# Antibody Fv variants against a DUF3221 domain-containing protein

The target is a DUF3221 domain-containing protein from Flavobacteriaceae: MKAKLIIIAIAFLSLTSFTTTETLVVSGVYKGVVEYDYVFAVAEEGAKENMLFQYVSEEALESFDLESDDYVGSQFTVTYEKTTEMSEDEEGNEIEIQVLTITGLELND

The starting Fv, with its heavy (HC) and light (LC) chains each numbered sequentially: VH: EVQLVQSGAEVKKPGASVKVSCKASGYTSTFRFIHWVRQAPGQGLEWIGGIVPRNGKTIYRRKFQGRVTMTADTSTSTVYMELSSLRSEDTAVYYCARVRQRYLLYWGQGTLVTVSS VL: DVQVTQSPSSLSASVGDRVTITCRSSQSFLGILGEYGFSWYLHKPGKAPQLLIYVASKRASGVPDRFSGSGSGTDFTLTISSLQPEDFATYYCMQLISDSITFGQGTKVEIK

This is the structural model for those sequences.
Amino acid sequence: MKAKLIIIAIAFLSLTSFTTTETLVVSGVYKGVVEYDYVFAVAEEGAKENMLFQYVSEEALESFDLESDDYVGSQFTVTYEKTTEMSEDEEGNEIEIQVLTITGLELND
Amino acid sequence: EVQLVQSGAEVKKPGASVKVSCKASGYTSTFRFIHWVRQAPGQGLEWIGGIVPRNGKTIYRRKFQGRVTMTADTSTSTVYMELSSLRSEDTAVYYCARVRQRYLLYWGQGTLVTVSS
Amino acid sequence: DVQVTQSPSSLSASVGDRVTITCRSSQSFLGILGEYGFSWYLHKPGKAPQLLIYVASKRASGVPDRFSGSGSGTDFTLTISSLQPEDFATYYCMQLISDSITFGQGTKVEIK
Repeated sequence: MKAKLIIIAIAFLSLTSFTTTETLVVSGVYKGVVEYDYVFAVAEEGAKENMLFQYVSEEALESFDLESDDYVGSQFTVTYEKTTEMSEDEEGNEIEIQVLTITGLELND
Repeated sequence: EVQLVQSGAEVKKPGASVKVSCKASGYTSTFRFIHWVRQAPGQGLEWIGGIVPRNGKTIYRRKFQGRVTMTADTSTSTVYMELSSLRSEDTAVYYCARVRQRYLLYWGQGTLVTVSS
Repeated sequence: DVQVTQSPSSLSASVGDRVTITCRSSQSFLGILGEYGFSWYLHKPGKAPQLLIYVASKRASGVPDRFSGSGSGTDFTLTISSLQPEDFATYYCMQLISDSITFGQGTKVEIK
């Protein structure tokens, strides 16, 4: 009896169709748009590096519209997701591409 | 709130030019293209080209290359589309639209340009 | 130039019908960015076009959930699960690649 209840509980968890994405957080200064990418300067070990985000969720844009010039130079805490997509190079070989999607923005003071 | 407000309707003769304006209000964005799209009577939407206000970069659909000129005045948040050597087929409603990421979210109200002899 | 072929060019339907509109692009794209550049619009006479679907599959703000988009690569679909009276309009797909825009020919959805 008790072993069957444990199996049922495990089966219910697997029935939720769980998809795991890596959610990450970084702090940086918004630099604006270059071509199609949203660019943030991120400090790492005393150096600044540009971090490029390909997409911003509609929810995040509703909070802080990065399409506006007004946020250039502002510091944000950026919540984002990293996904891997399959694509082709110019020779037709399969390659993996990382896509960074901003899902949350908080303005830092 | 973002609004794109276009200049009023125009009536032109064949061979003339028309210059349509599109003024952005509500906030300023200069990174992204403002595109121009038209619809002739009984026809579908047709892309003409676009301009990036920040640096004046333009892209024109090949069909319009040589007849269209787009300019921007960032001090007034206004872009302009000029179409020359007008013909009756250029009779259309002309829209400006602002890109967000890779889609056209904000649209002007449209400007009717009528080309008639 | 990129060509986007939209079908059907017109259809007649009744309120409550399921409507499916398809677009095929003539250009392959590399990776996910082409899908980011694919969107659907509704257009009624006397009004500006209205964004319905962006990133091939995401509904724009305020768009009812009866509208859905799907597809990848070169093939994309707009579905209206249960047609309403306000949905009789012309629908366009659009692809943005390398700053260039291509619209499908349009699909006029008419009341039967």

All structures and changes in binding are computational predictions, and none is confirmed by measurement.

## CDR-H3 and the surrounding loops

When HC p.Tyr27Arg and HC p.Arg100Lys are put into the starting Fv, predicted affinity falls sharply. HC Tyr27, in CDR-H1, originally rests against target Ser68, while HC Arg100, in CDR-H3, forms salt bridges with target Glu58 and Asp65 and lies against Glu67. The variant cannot be placed reliably on the target, so its new contacts are unknown. The starting Fv remains the working design.

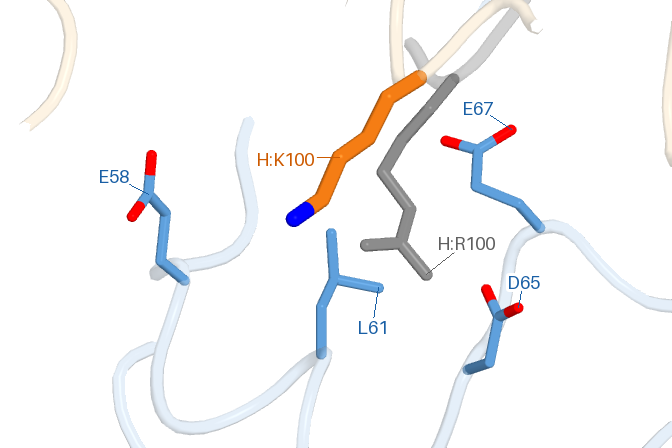
HC p.Arg100Lys near target Glu58, Asp65 and Glu67, with the old side chain gray, the new one orange and target residues blue. These views use one predicted model apiece and draw its polar contacts as dashes; the text goes by what most predictions agree on, which may be fewer bonds.

The form carrying LC p.Tyr36Asn and LC p.Val55Glu is predicted to perform far worse than the working design. Both original residues, in CDR-L1 and CDR-L2 respectively, lie against target Tyr55, and LC Tyr36 also covers target Val99. No dependable pose emerges, but a short amide and a carboxylate are plausibly poor partners for this largely hydrophobic surface.

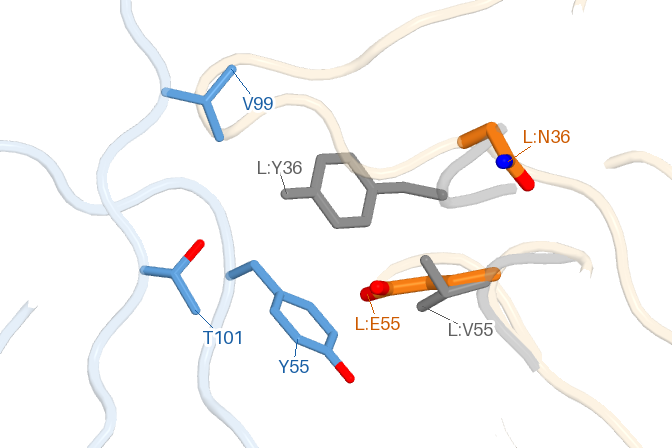
LC p.Tyr36Asn and LC p.Val55Glu, overlaid on the earlier pose, near target Tyr55, Val99 and Thr101.

The variant with HC p.Arg102Ile and LC p.Leu33His is expected to bind much more weakly. In the working design, HC Arg102 of CDR-H3 meets target Tyr36, and LC Leu33 of CDR-L1 meets target Gln54. One site loses its charge and the other gains a polar ring, but the modelled complex is uncertain and their effects cannot be separated.

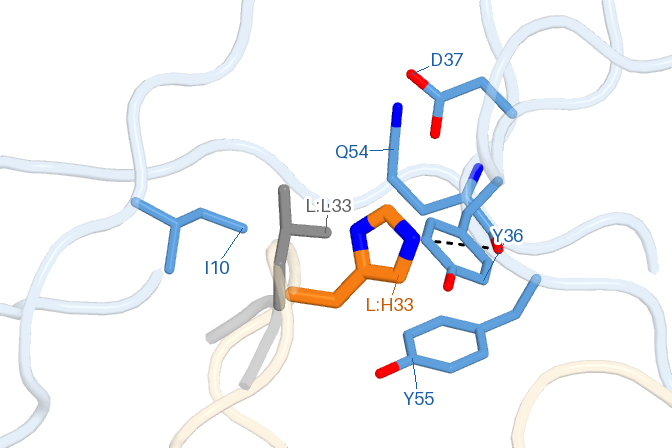
LC p.Leu33His with target Tyr36, Asp37, Gln54 and Tyr55.

For HC p.Phe31Tyr with HC p.Tyr106Lys, the prediction is a large setback. HC Phe31 nestles among target Gly32, Val33, Glu67, Asp69 and Val72, whereas tyrosine only grazes Val33 and Glu35. The pose shifts, and HC Thr28 and Thr30 lose their hydrogen bonds to target Asp69. The added hydroxyl may fit poorly, although HC position 106, which makes no stable contact in either form, could act indirectly.

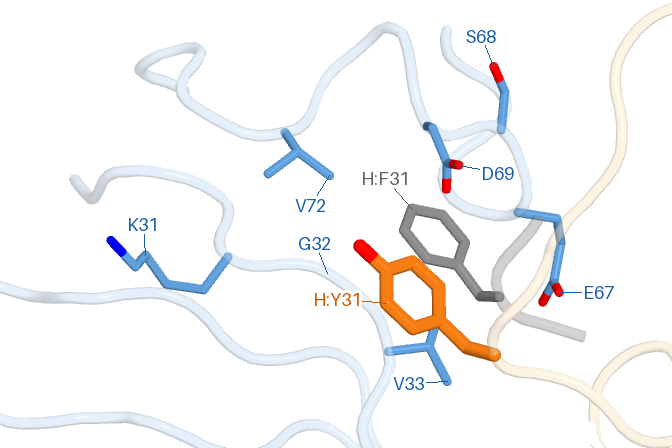
HC p.Phe31Tyr with target Gly32, Val33, Glu67, Asp69 and Val72.

The combination of LC p.Leu33Asp and LC p.Tyr36Pro gives a large predicted loss of affinity. These mutations replace the side chains that cover target Gln54, Tyr55 and Val99, and no trustworthy pose results. Aspartate is costly to bury and proline restricts the backbone, so either could unsettle CDR-L1.

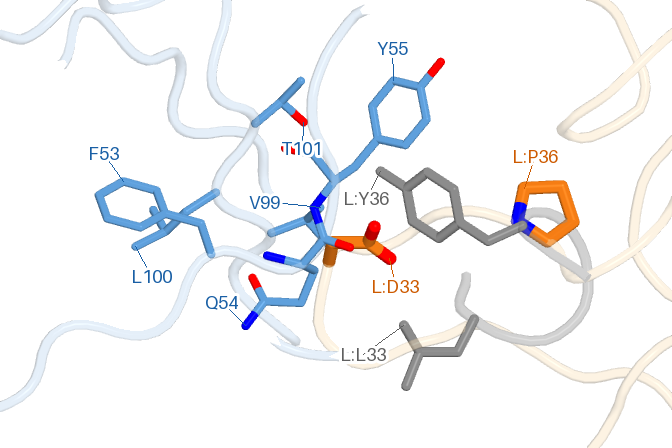
LC p.Leu33Asp and LC p.Tyr36Pro, overlaid on the earlier pose, near target Gln54, Tyr55 and Val99.

With HC p.Tyr27Lys and HC p.Gln101Phe introduced, computed affinity drops steeply. HC Tyr27 normally touches target Ser68, while HC Gln101 fits against target Tyr38 and Tyr55 and hydrogen-bonds to the Val56 backbone. A phenylalanine side chain cannot supply that bond, which may contribute, but the variant's placement is unresolved and neither mutation is tested alone.

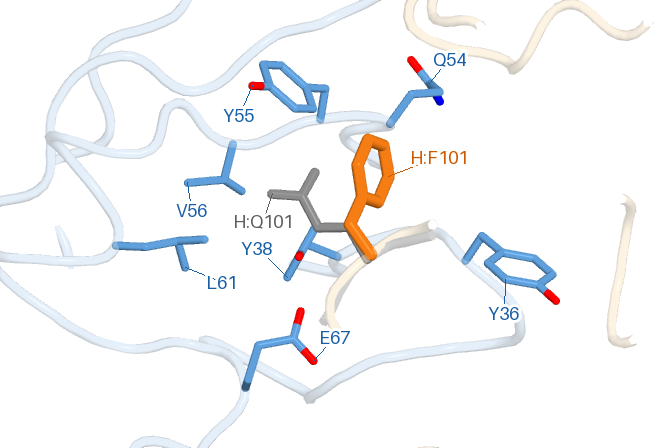
HC p.Gln101Phe, overlaid on the earlier pose, near target Tyr38, Tyr55 and Val56.

When HC p.Arg100Lys is made by itself, predicted affinity falls sharply, so this mutation could account for the first variant's result. Again there is no reliable pose. Lysine keeps the charge but lacks the reach and broad guanidinium group of arginine, which in this background may be needed to span target Glu58 and Asp65.

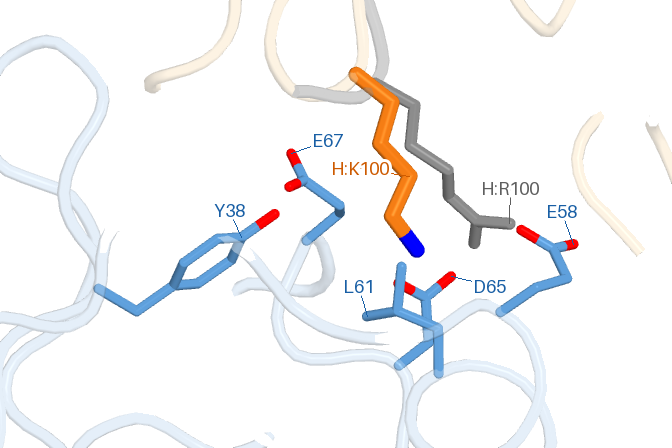
HC p.Arg100Lys, overlaid on the earlier pose, near target Glu58, Leu61, Asp65 and Glu67.

The form with HC p.Arg54Tyr and LC p.Gly31Asn performs far worse than the working design in the prediction. HC Arg54, in CDR-H2, only brushes target Asp69, while the LC Gly31 backbone hydrogen-bonds to target Ser87. The variant has no well-defined pose, and these sparse contacts do not explain so large a loss.

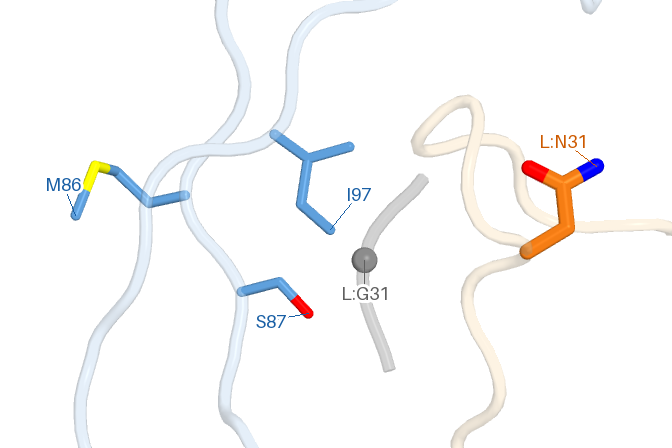
LC p.Gly31Asn, overlaid on the earlier pose, near target Met86, Ser87 and Ile97.

The variant with LC p.Ser61Thr and LC p.Leu96Pro is expected to bind more weakly. Proline gives up the contact that LC Leu96, in CDR-L3, makes with target Tyr36, and LC Thr61 adds only a glancing approach to target Glu58. In the shifted pose, HC Arg102 reaches target Gln54 and Tyr55, but CDR-H1 loses hydrogen bonds to target Glu67 and Asp69, suggesting that the disturbance spreads across the interface. The starting Fv is still the working design.

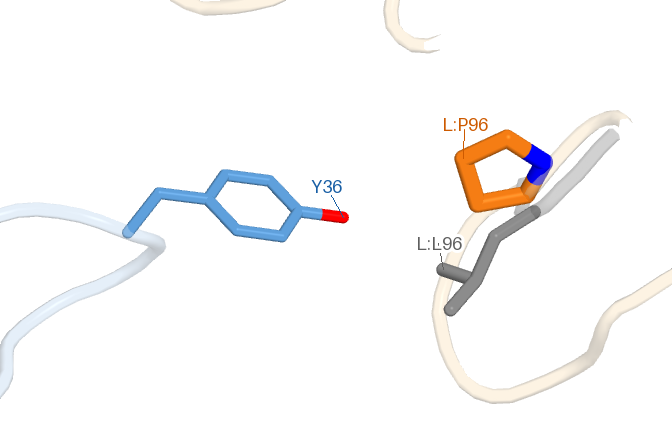
LC p.Leu96Pro beside target Tyr36, with the earlier binder overlaid on the new pose.

## CDR-H1 and CDR-L1

For HC p.Phe31Arg, the prediction is an improvement. Arginine gives up much of the phenyl ring's packing but stays against target Val33 and forms a salt bridge with Asp69. Some CDR-H1 hydrogen bonds to target Glu67 and Asp69 disappear, while HC Phe33 and Lys57 reach target Glu35 and HC Gln101 bonds to target Tyr38. A long aliphatic stem with a positive tip appears to suit this hydrophobic spot bordered by acids. The variant becomes the working design.

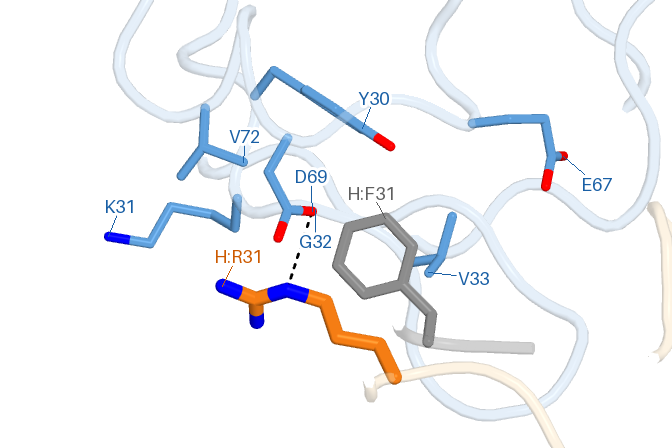
HC p.Phe31Arg with target Gly32, Val33, Glu67, Asp69 and Val72.

The LC p.Leu33Lys variant gives a predicted loss of affinity and is set aside. Packing against target Gln54 is replaced by a backbone hydrogen bond to target Glu85, which does not use the new charge. Despite some gains elsewhere, HC Arg31 loses its salt bridge and HC Gln101 loses contacts with target Tyr38 and Tyr55. Leucine may help seat the Fv as a whole.

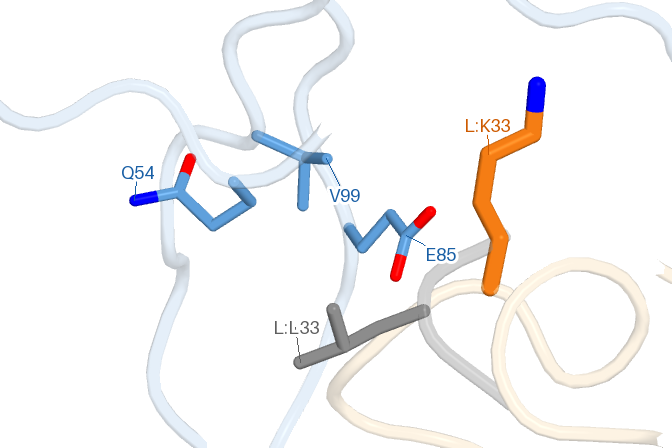
LC p.Leu33Lys with target Gln54, Glu85 and Val99.

With LC p.Gly31Pro and LC p.Tyr36Leu introduced, computed affinity rises. Proline rests against target Glu85, to which the glycine backbone hydrogen-bonds in the working design. Leucine keeps the contact with target Tyr55 but not those with Val99 and Thr101. LC Ile32 also gains target Glu85, and HC Arg32 gains target Tyr36 and Asp37, although the HC Arg31 salt bridge is lost. Proline may steady the loop while leucine preserves enough hydrophobic cover, but neither can be credited alone. Both are carried forward.

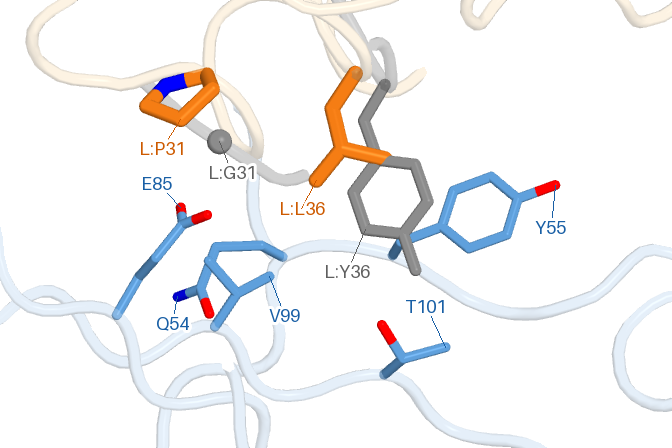
LC p.Gly31Pro and LC p.Tyr36Leu with target Tyr55, Glu85, Val99 and Thr101.

## The HC arginines and the acidic surface

The form with HC p.Arg102Gln and LC p.Phe29Tyr is predicted to perform worse than the working design. HC Arg102 by now forms a salt bridge with target Asp37 and a hydrogen bond to the Gln54 backbone, whereas glutamine retains only the packing against target Tyr36. LC Tyr29 turns a faint contact with target Ser87 into a backbone hydrogen bond and lies along target Glu88 to Glu90. These additions apparently fail to repay the losses, and neither mutation is kept.

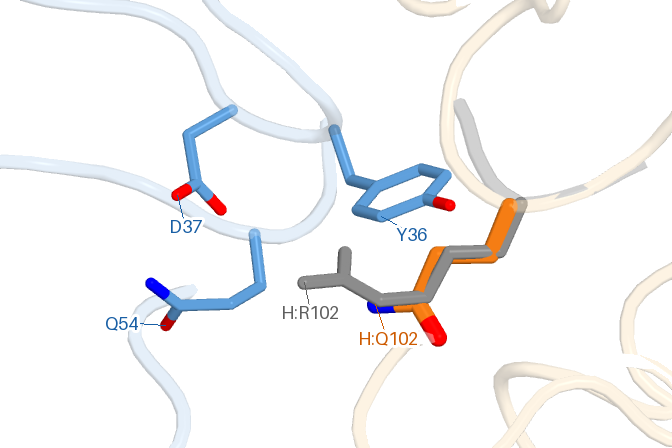
HC p.Arg102Gln with target Tyr36, Asp37 and Gln54.

The HC p.Arg98Glu variant is expected to bind about as well as the working design, which stays unchanged. This charge reversal in CDR-H3 removes a salt bridge to target Glu67, and the glutamate finds no lasting partner. HC Arg100, however, now pairs with target Glu67 and HC Arg31 with target Asp69, so nearby arginines seem to compensate.

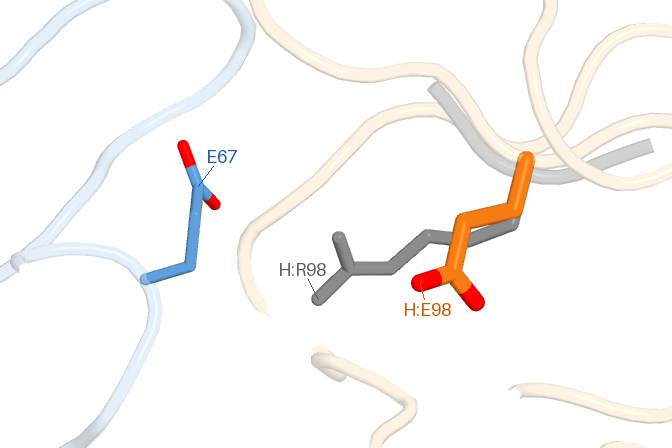
HC p.Arg98Glu beside target Glu67.

For HC p.Arg31Tyr with HC p.Arg102Tyr, the prediction is a large setback. HC Tyr31 lies against target Gly32, Val33, Asp69 and Val72 but lacks the arginine's hydrogen bonds to the target backbone. HC Tyr102 preserves contacts with target Tyr36 and Gln54 but not the salt bridge to Asp37, and HC Arg32 also loses hydrogen bonds. Removing both positive charges probably suits this acidic surface poorly.

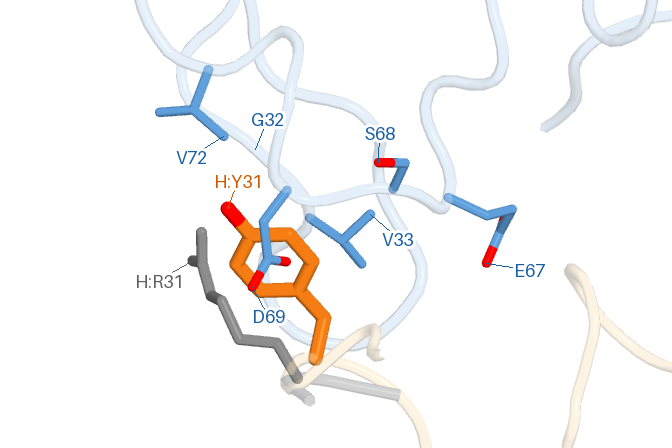
HC p.Arg31Tyr near target Gly32, Val33, Asp69 and Val72, with the earlier binder overlaid on the new pose.

The HC p.Arg100Val variant leaves predicted affinity about level and is not adopted. In this working design, HC Arg100 merely leans on target Glu67, and valine does the same. Elsewhere, LC Leu33 gains target Ile97 and LC Lys58 leaves target Tyr55. The contrast with HC p.Arg100Lys may reflect the background, since the arginine here has no salt bridges to lose.

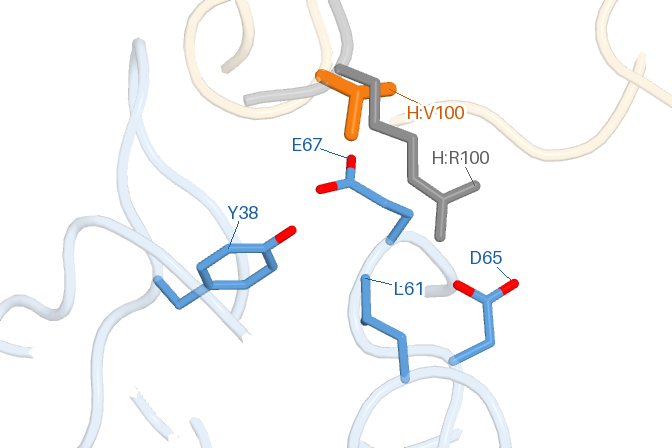
HC p.Arg100Val with target Tyr38, Leu61, Asp65 and Glu67.

## CDR-H1 along target Val33 and Asp69

When HC p.Thr28Asn and HC p.Arg32Val are put into the binder, predicted affinity rises. Valine sits against target Val33 and Glu67, giving up the arginine's salt bridge to Glu67 and its hydrogen bonds to the target backbone from Glu35 to Asp37. Where HC Thr28 has no stable contact, asparagine touches target Asp69 and bonds to it backbone to backbone. HC Ser29 and Thr30 also recover hydrogen bonds to target Glu67 and Asp69. The smaller valine may let the loop settle, though the mutations are not separated. Both enter the working design.

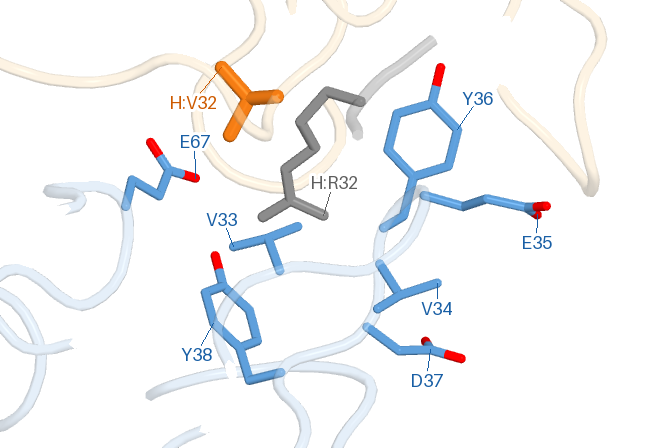
HC p.Arg32Val with target Val33, Glu35, Tyr36, Asp37 and Glu67.

With HC p.Arg31Gly and HC p.Phe33Tyr introduced, computed affinity falls. Glycine loses the packing against target Gly32, Val33 and Val72 and the salt bridge to Asp69, and HC Asn28 and Thr30 lose backbone hydrogen bonds to that aspartate. HC Tyr33 meets target Glu35 and Tyr36 just as phenylalanine does, so the missing arginine is the likelier, though unproven, cause.

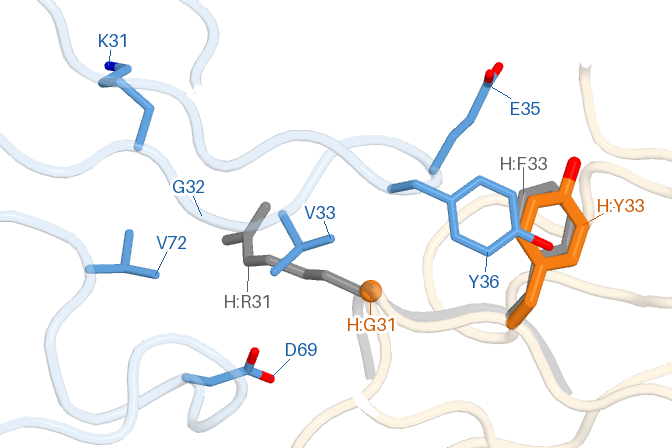
HC p.Arg31Gly and HC p.Phe33Tyr with target Val33, Glu35, Tyr36 and Asp69.

## The interface as a whole

The best design carries HC p.Thr28Asn, p.Phe31Arg and p.Arg32Val together with LC p.Gly31Pro and p.Tyr36Leu. It is predicted to bind far better than the starting Fv, and its interface is modelled with confidence.

Its sequence is: VH: EVQLVQSGAEVKKPGASVKVSCKASGYNSTRVFIHWVRQAPGQGLEWIGGIVPRNGKTIYRRKFQGRVTMTADTSTSTVYMELSSLRSEDTAVYYCARVRQRYLLYWGQGTLVTVSS VL: DVQVTQSPSSLSASVGDRVTITCRSSQSFLPILGELGFSWYLHKPGKAPQLLIYVASKRASGVPDRFSGSGSGTDFTLTISSLQPEDFATYYCMQLISDSITFGQGTKVEIK

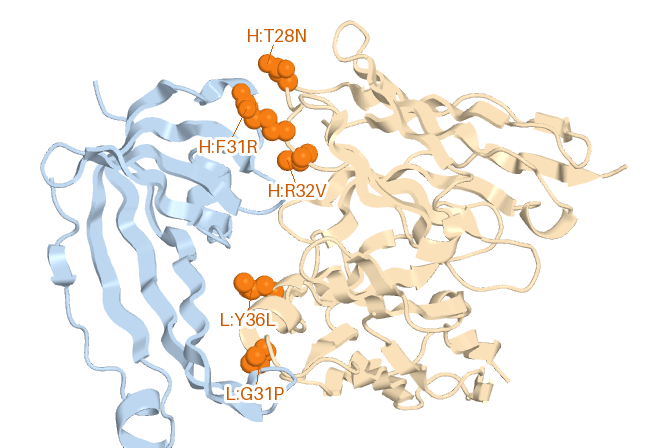
The final complex, with the target pale blue, the binder pale orange and side chains that differ from the start as orange spheres.

The predictions favor a CDR-H1 that hydrogen-bonds to target Glu67 and Asp69 through HC positions 28 to 30. Arginine is preferred at HC 31, where it can both cover target Val33 and pair with Asp69, and a compact valine at HC 32 does well alongside HC Asn28. In CDR-H3, the favored residues are glutamine at HC 101, bonding to the target Val56 backbone, and arginine at HC 102, against target Tyr36 and Asp37. Positive charge is not needed everywhere, since HC 98 and HC 100 can each lose it in a later background.

On the LC, the predictions favor hydrophobic side chains at positions 32, 33, 36 and 55 over target Gln54, Tyr55 and Val99, with LC Pro31 accompanying LC Leu36, and LC Leu96 against target Tyr36. They argue most directly against lysine at HC 100 or LC 33. Less certainly, because the evidence comes from paired mutations, they disfavor tyrosine or glycine at HC 31, replacement of HC Gln101 or Arg102, polar or acidic substitutions in the LC patch, and proline at LC 36 or LC 96.